Scientist: The target is a DUF3828 domain-containing protein from Hymenobacter.

Target sequence: MKAKILRFLLLIGCLSTSPYYGVQAQNTSTDRQAIAMLKEFYVAYITASSEPPTTDALKKLAALPKKYCTAGLLRKINAQYQQGHLDADPFTQSQDVDLSWRNTLVVRRDVRGANFYSVTLGDDISRFKVVIQLTVLKQSNSFRISSIRSFKYKNF

Starting binder: MSSLSRSSSSSSSKSRRLFRRAFNSFAFGGDDVDGSDLSDEILDAFRPFYNRLKKIISSNEDDDEDELEEKVDEAVDEVLSEAKAILKA

The predicted pose of the binder on its target:
Amino acid sequence: MKAKILRFLLLIGCLSTSPYYGVQAQNTSTDRQAIAMLKEFYVAYITASSEPPTTDALKKLAALPKKYCTAGLLRKINAQYQQGHLDADPFTQSQDVDLSWRNTLVVRRDVRGANFYSVTLGDDISRFKVVIQLTVLKQSNSFRISSIRSFKYKNF
Amino acid sequence: MSSLSRSSSSSSSKSRRLFRRAFNSFAFGGDDVDGSDLSDEILDAFRPFYNRLKKIISSNEDDDEDELEEKVDEAVDEVLSEAKAILKA
């Protein structure tokens, strides 16, 4: 009787401390962290893009993509600029910027998979709405935009 | 020049779009350009370029689009050449 009670307590304790529960909680935390990173980037990027081109504004515009994107994504964007394939800003998929996009910004996990997210600029009430589909690379100490689903851009 | 879209045709909007395209082309362009290498001198070269774009667009609202594009392309080439020269120094 005492040995069976001790085994039941150990089994209950093992189930309560299962690494499986730890992994599930961590996955939820990584989605929150990815969403927080994307909100931080887009708020800062929209703000810097709408400022007059002061030294500080230009430093932010140059630094933000390098802080929040993978090197692979930046190389792809660079190649698209050199080929003349970008007619709009790849991050906002727009030729303009509007400060009000900060107020309506929505960032959600995309239904297509664990690393897929969507960013919505504007809304149904405004004259402008775009949904930007992207992926996030999740590393031990960082979250970085790893791809942006390309729109068809006019070259001329 | 494909960057002169009529759908975003306010003169302030055109100036900002053309500025961002030129600046992003420099800041993202080439393996030799890194965000840590953007000195205040390079950034200071881009500030008067924005004012120049505003003047070109506002002064040529009624001008031939080909002439406007030539003036814009000249201004872009000059700022990129200046910024690249500063990097080499």

All structures and binding effects here are computed predictions, not laboratory measurements.

The first mutant is Arg21Lys+Leu43Lys. In the binder's second helix, Arg21 grazes target Leu86; in its third, Leu43 rests against target Thr55, Leu58 and Lys59. Does predicted binding survive intact?

Colleague: No, it weakens sharply, and no reliable complex emerges. Lys43 would put a positive charge beside the target's greasy Leu58 and positive Lys59, but either swap could be responsible.

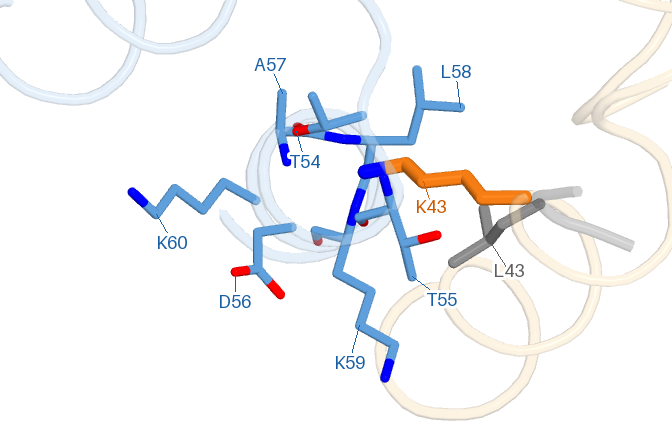
Leu43Lys overlaid on the earlier pose near target Thr55, Leu58 and Lys59, with the old side chain gray, the new one orange and target residues blue. Each close-up shows one of several predicted models, with close polar atoms joined by dashes; the description keeps to bonds found in a majority of the models.

Scientist: Ser2, in the binder's first helix, has no lasting target contact. Does the Ser2Asn mutant hold on more tightly?

Colleague: Seemingly not; its modelled grip stays similar. Asn2 finds no steady partner either, which probably explains the indifference. The starting design remains the baseline.

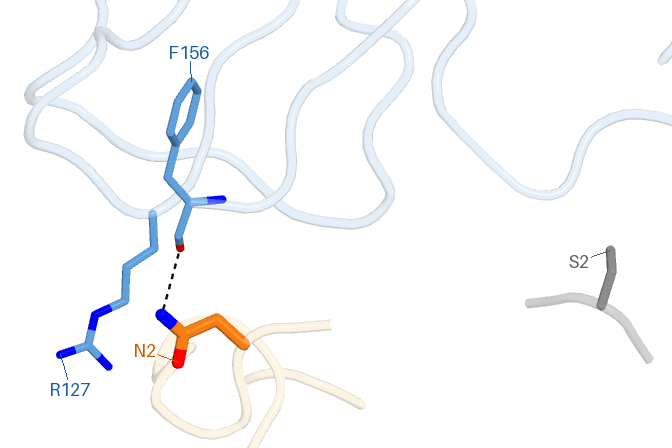
Ser2Asn with target Arg127 and Phe156, the old binder overlaid on the new pose.

Scientist: Characterise the outcome of Arg21Phe+Phe23Tyr. Besides Arg21, this changes the binder's Phe23, which lies against target Leu58, Leu61 and Ala62.

Colleague: Greatly impaired binding is predicted, with no trustworthy placement on the target. One swap removes a charge and the other adds a hydroxyl at a hydrophobic patch; this mutant alone cannot separate them.

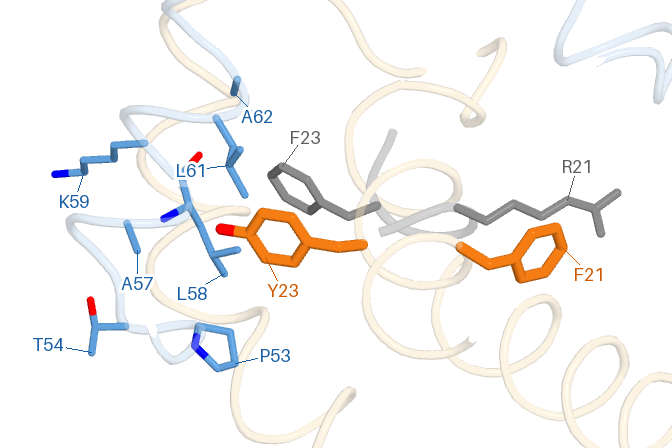
Arg21Phe+Phe23Tyr overlaid on the earlier pose, with target Leu58, Leu61 and Ala62.

Scientist: Binder Phe19, in the second helix, covers target Pro53 and Leu58, and Leu43 also meets Leu58. Is Phe19His+Leu43Ser a help, a hindrance, or neither?

Colleague: A major hindrance, the predictions say, leaving the binding position uncertain. Both replacements are smaller and more polar, so together they plausibly strip away the hydrophobic cover around target Leu58.

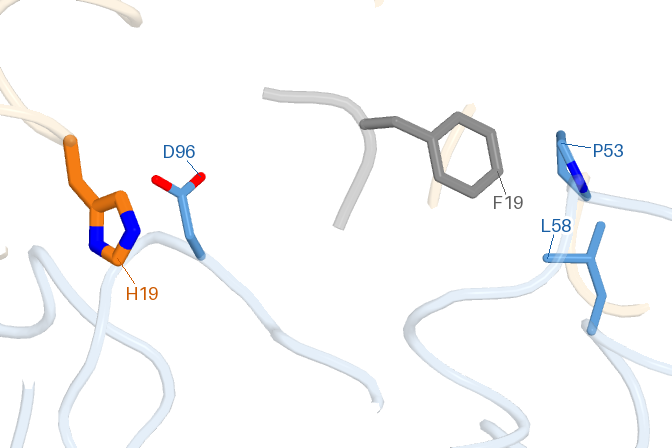
Phe19His overlaid on the earlier pose, with target Pro53, Leu58 and Asp96.

Scientist: Explain briefly how Phe19Met+Ala27Asn changes binding. It replaces that same ring, along with the binder's Ala27, which just brushes target Ala62.

Colleague: It severely erodes predicted binding, and no convincing complex forms. Flexible methionine may replace a flat ring poorly, or asparagine may be too large and polar at 27. The baseline is unchanged.

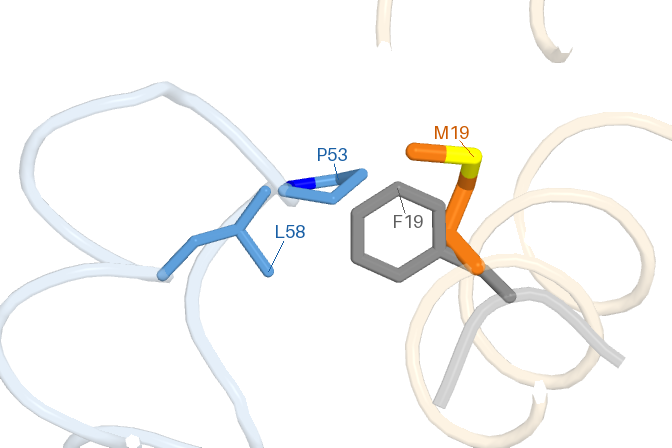
Phe19Met with target Pro53 and Leu58.

Scientist: True or false: Phe23Tyr alone, at the ring touching target Leu58, Leu61 and Ala62, would cost some binding.

Colleague: False; the predicted gain is large, and this becomes the baseline. Tyr23 stays against target Leu58 and hydrogen-bonds to its backbone, so the hydroxyl may suit the patch by finding a polar partner there. Binder Asp31 also gains a hydrogen bond to target Gln82, though Arg20 loses its bond to target Gln95. This points to Arg21Phe as the trouble in the earlier pair.

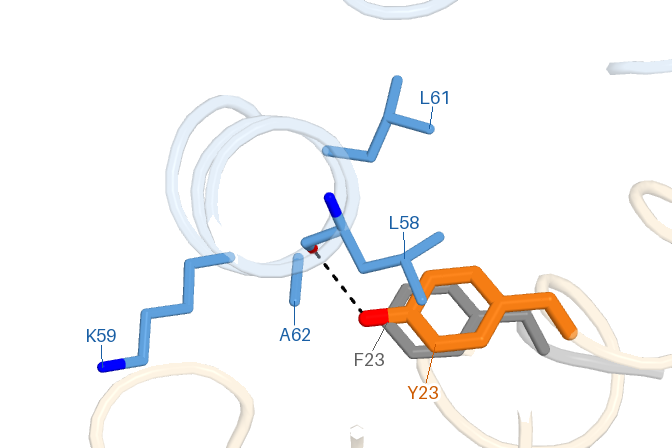
Phe23Tyr with target Leu58, Lys59, Leu61 and Ala62.

Scientist: Gly30, in the loop after the binder's second helix, makes a backbone hydrogen bond to target Asn78. Does binding survive Gly30Asn intact?

Colleague: No, it is predicted to weaken greatly. Asn30 has no steady contact, and polar contacts rearrange: binder Arg17 loses its salt bridge to target Asp96, and Asn24 trades target Asp89 for Tyr81. The loop may benefit from glycine's backbone freedom.

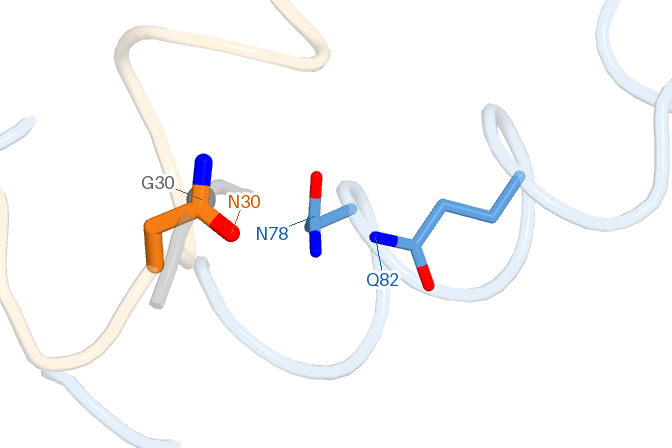
Gly30Asn with target Asn78 and Gln82, the old binder overlaid on the new pose.

Scientist: Next door, binder Gly29 ends the helix, its backbone hydrogen-bonding to target Asn78 and Gln82. Does Gly29Thr hold on more tightly?

Colleague: Seemingly not; its computed grip loosens a great deal. Thr29 merely leans on those two residues, and binder Phe28 loses its own backbone bond to Asn78. A branched side chain probably obstructs the close backbone approach.

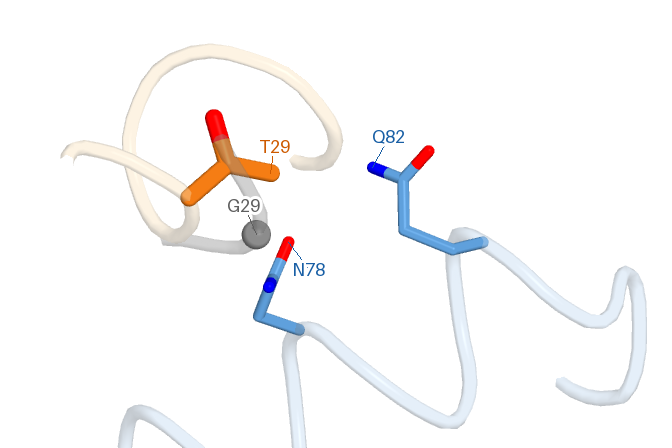
Gly29Thr with target Asn78 and Gln82, the old binder overlaid on the new pose.

Scientist: Characterise Arg47Glu. Arg47, in the binder's third helix, hydrogen-bonds to target Thr55.

Colleague: Improved binding is predicted, so it joins Tyr23 in the baseline. Glu47 touches target Thr54 and hydrogen-bonds to both the side chain and backbone of Thr55. That threonine sits at the start of a helix, where exposed backbone NH groups typically welcome a negative charge, a likely reason for the gain. Binder Tyr23 loses its hydrogen bond here, so that bond appears dispensable.

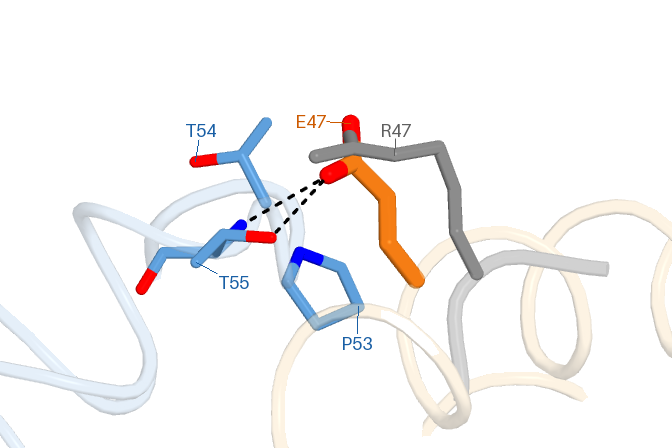
Arg47Glu with target Pro53, Thr54 and Thr55.

Scientist: In the binder's second helix, Ser25 skims target Tyr81, and Ala27 now has no steady partner. What is your verdict on Ser25Gln+Ala27Leu?

Colleague: A serious hindrance to predicted binding. Gln25 settles against target Tyr81 and Leu27 against Ala62, while binder Phe28 loses touch with target Pro90. The extra bulk may disturb how the helix sits, despite the added contacts.

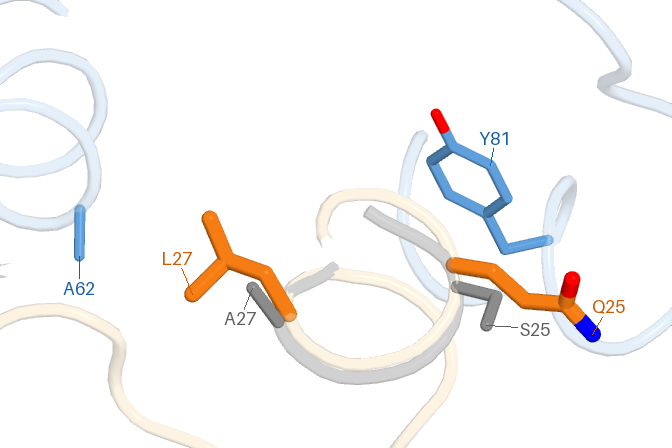
Ser25Gln+Ala27Leu with target Ala62 and Tyr81.

Scientist: Explain how Gly35Ile+Leu43Phe changes binding. Gly35, in the binder's loop, only grazes target Ala62, while Leu43 now contacts target Leu58 and Lys59.

Colleague: It boosts predicted binding, and both swaps enter the baseline. Ile35 reaches target Ala62, Pro65 and Leu74, while Phe43 spreads across Thr55, Leu58, Lys59 and Ala62. Better coverage of this largely hydrophobic surface probably outweighs binder Arg16's lost hydrogen bonds, though neither swap can be credited separately.

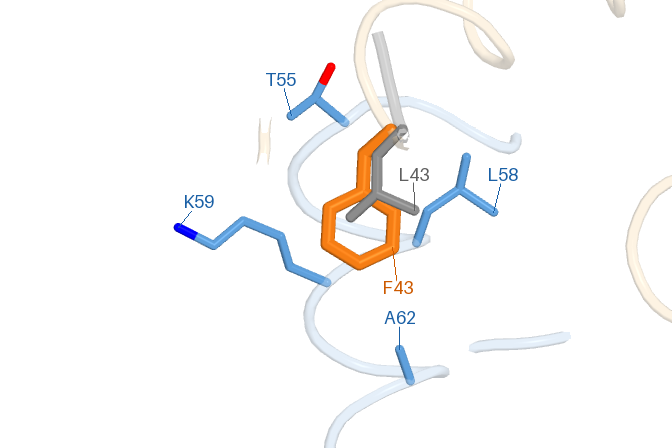
Leu43Phe with target Thr55, Leu58, Lys59 and Ala62.

Scientist: Binder Ser3, in the first helix, has no stable contact, and Val33, in the loop, just reaches target Asn78. True or false: Ser3Glu+Val33Gly would cost some binding.

Colleague: True, some predicted binding is lost. Glu3 forms a salt bridge with target Arg127, and Gly33 skims target Arg75 and Asn78, but binder Phe28 slips off target Pro90. Glycine may loosen the loop more than a peripheral salt bridge can repay, though the swaps are not isolated.

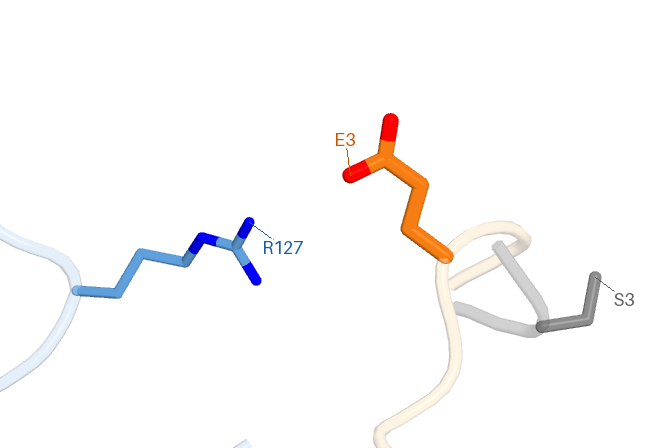
Ser3Glu with target Arg127, the old binder overlaid on the new pose.

Scientist: Does binding survive Ser25Gln+Gly30Asn intact? In the baseline, binder Ser25 still brushes target Tyr81, and Gly30 bonds to target Asn78.

Colleague: No, it weakens in the prediction. Gln25 lies against Tyr81, and this time Asn30 keeps the backbone bond, so asparagine does not forbid it. Binder Arg16 and Arg20 gain hydrogen bonds, but Phe28 again leaves target Pro90, perhaps reflecting a poorer fit.

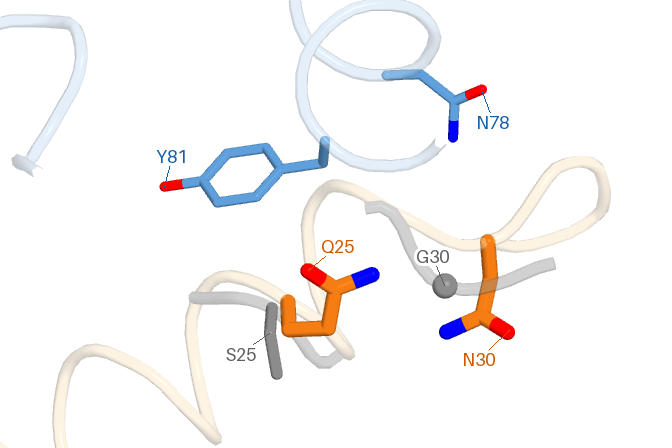
Ser25Gln+Gly30Asn with target Asn78 and Tyr81.

Scientist: Does Ser25Gln alone, at that light contact with target Tyr81, hold on more tightly?

Colleague: Seemingly not; its modelled grip loosens drastically. Gln25 only skims Tyr81 and nothing else shifts, so the contacts don't explain the loss. It fares worse than it does paired with Gly30Asn, so these effects do not simply add.

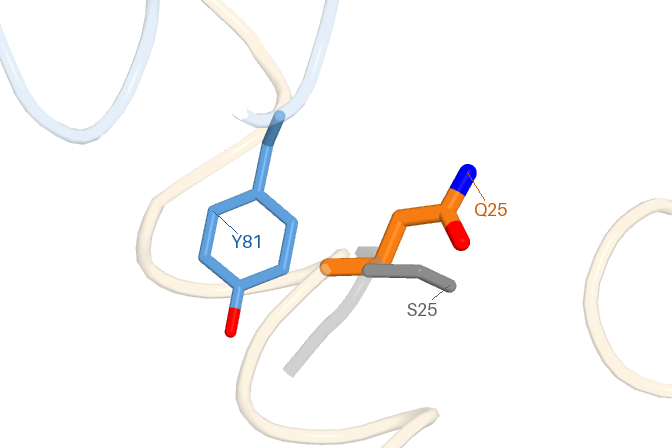
Ser25Gln with target Tyr81.

Scientist: Characterise Arg21Gln. The binder's Arg21 has no steady target contact in this baseline.

Colleague: Severely impaired binding is predicted, with no dependable arrangement of the two chains. Contacts offer no explanation; arginine may support the binder's own structure. Since mutants carrying lysine or phenylalanine here also fare badly, the first mutant's loss cannot be pinned on Leu43Lys.

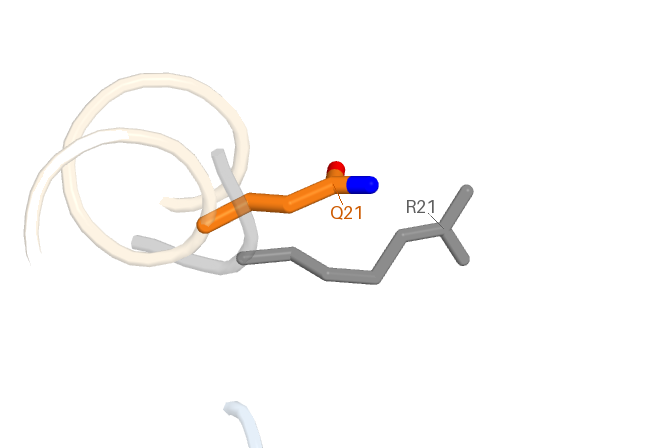
Arg21Gln, with no target residue close enough to draw.

Scientist: And Ala27Leu alone, where the binder's alanine has no regular partner: help, hindrance, or neither?

Colleague: A large hindrance by prediction, with no credible docking. Together with the mutant carrying Asn27, this suggests there is little room beside target Ala62 for a bigger side chain.

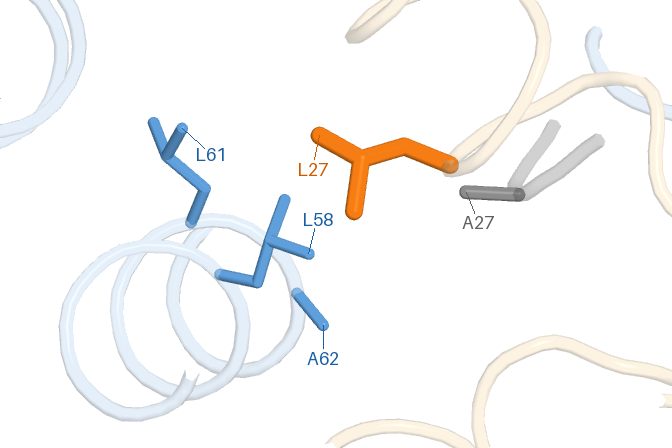
Ala27Leu with target Leu58, Leu61 and Ala62.

Scientist: Which design comes out best overall?

Colleague: The one carrying Phe23Tyr+Gly35Ile+Leu43Phe+Arg47Glu. It has a confidently modelled interface and is predicted to bind far better than the starting design.

Final binder: MSSLSRSSSSSSSKSRRLFRRAYNSFAFGGDDVDISDLSDEIFDAFEPFYNRLKKIISSNEDDDEDELEEKVDEAVDEVLSEAKAILKA

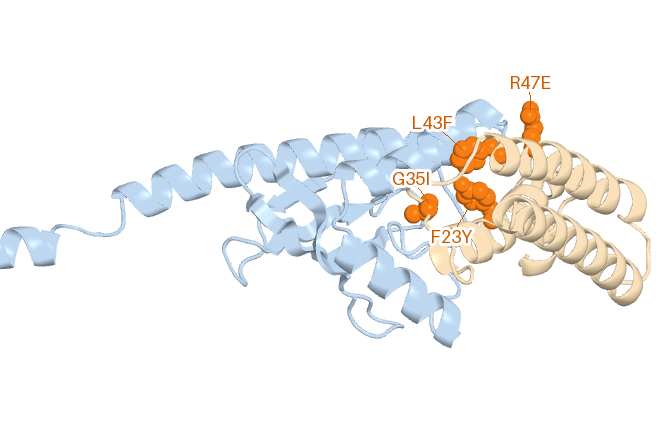
The final complex, with the target pale blue, the binder pale orange and side chains that differ from the start as orange spheres.

Scientist: So what does this target want from a binder?

Colleague: The predictions favor broad hydrophobic coverage. Binder Phe19, Tyr23 and Phe43 gather around target Leu58, Ile35 covers target Ala62, Pro65 and Leu74, and Phe28 sits among target Pro65, Ile77, Tyr81, Pro90 and Phe91. Tyrosine is preferred to phenylalanine at 23.

Around that core, they favor matched polar groups: binder Glu47 at target Thr55, Asp40 at target Lys59 and Arg17 at target Asp96, although only position 47 is tested among these. Glycines at binder positions 29 and 30 suit the backbone's approach to target Asn78.

They argue against enlarging binder Ser25 or Ala27, and against replacing Arg21, even though these residues hardly meet the target. With less certainty, because the swaps come in pairs, they also disfavor giving up Phe19, putting glycine at 33, or placing small polar or charged side chains at 43.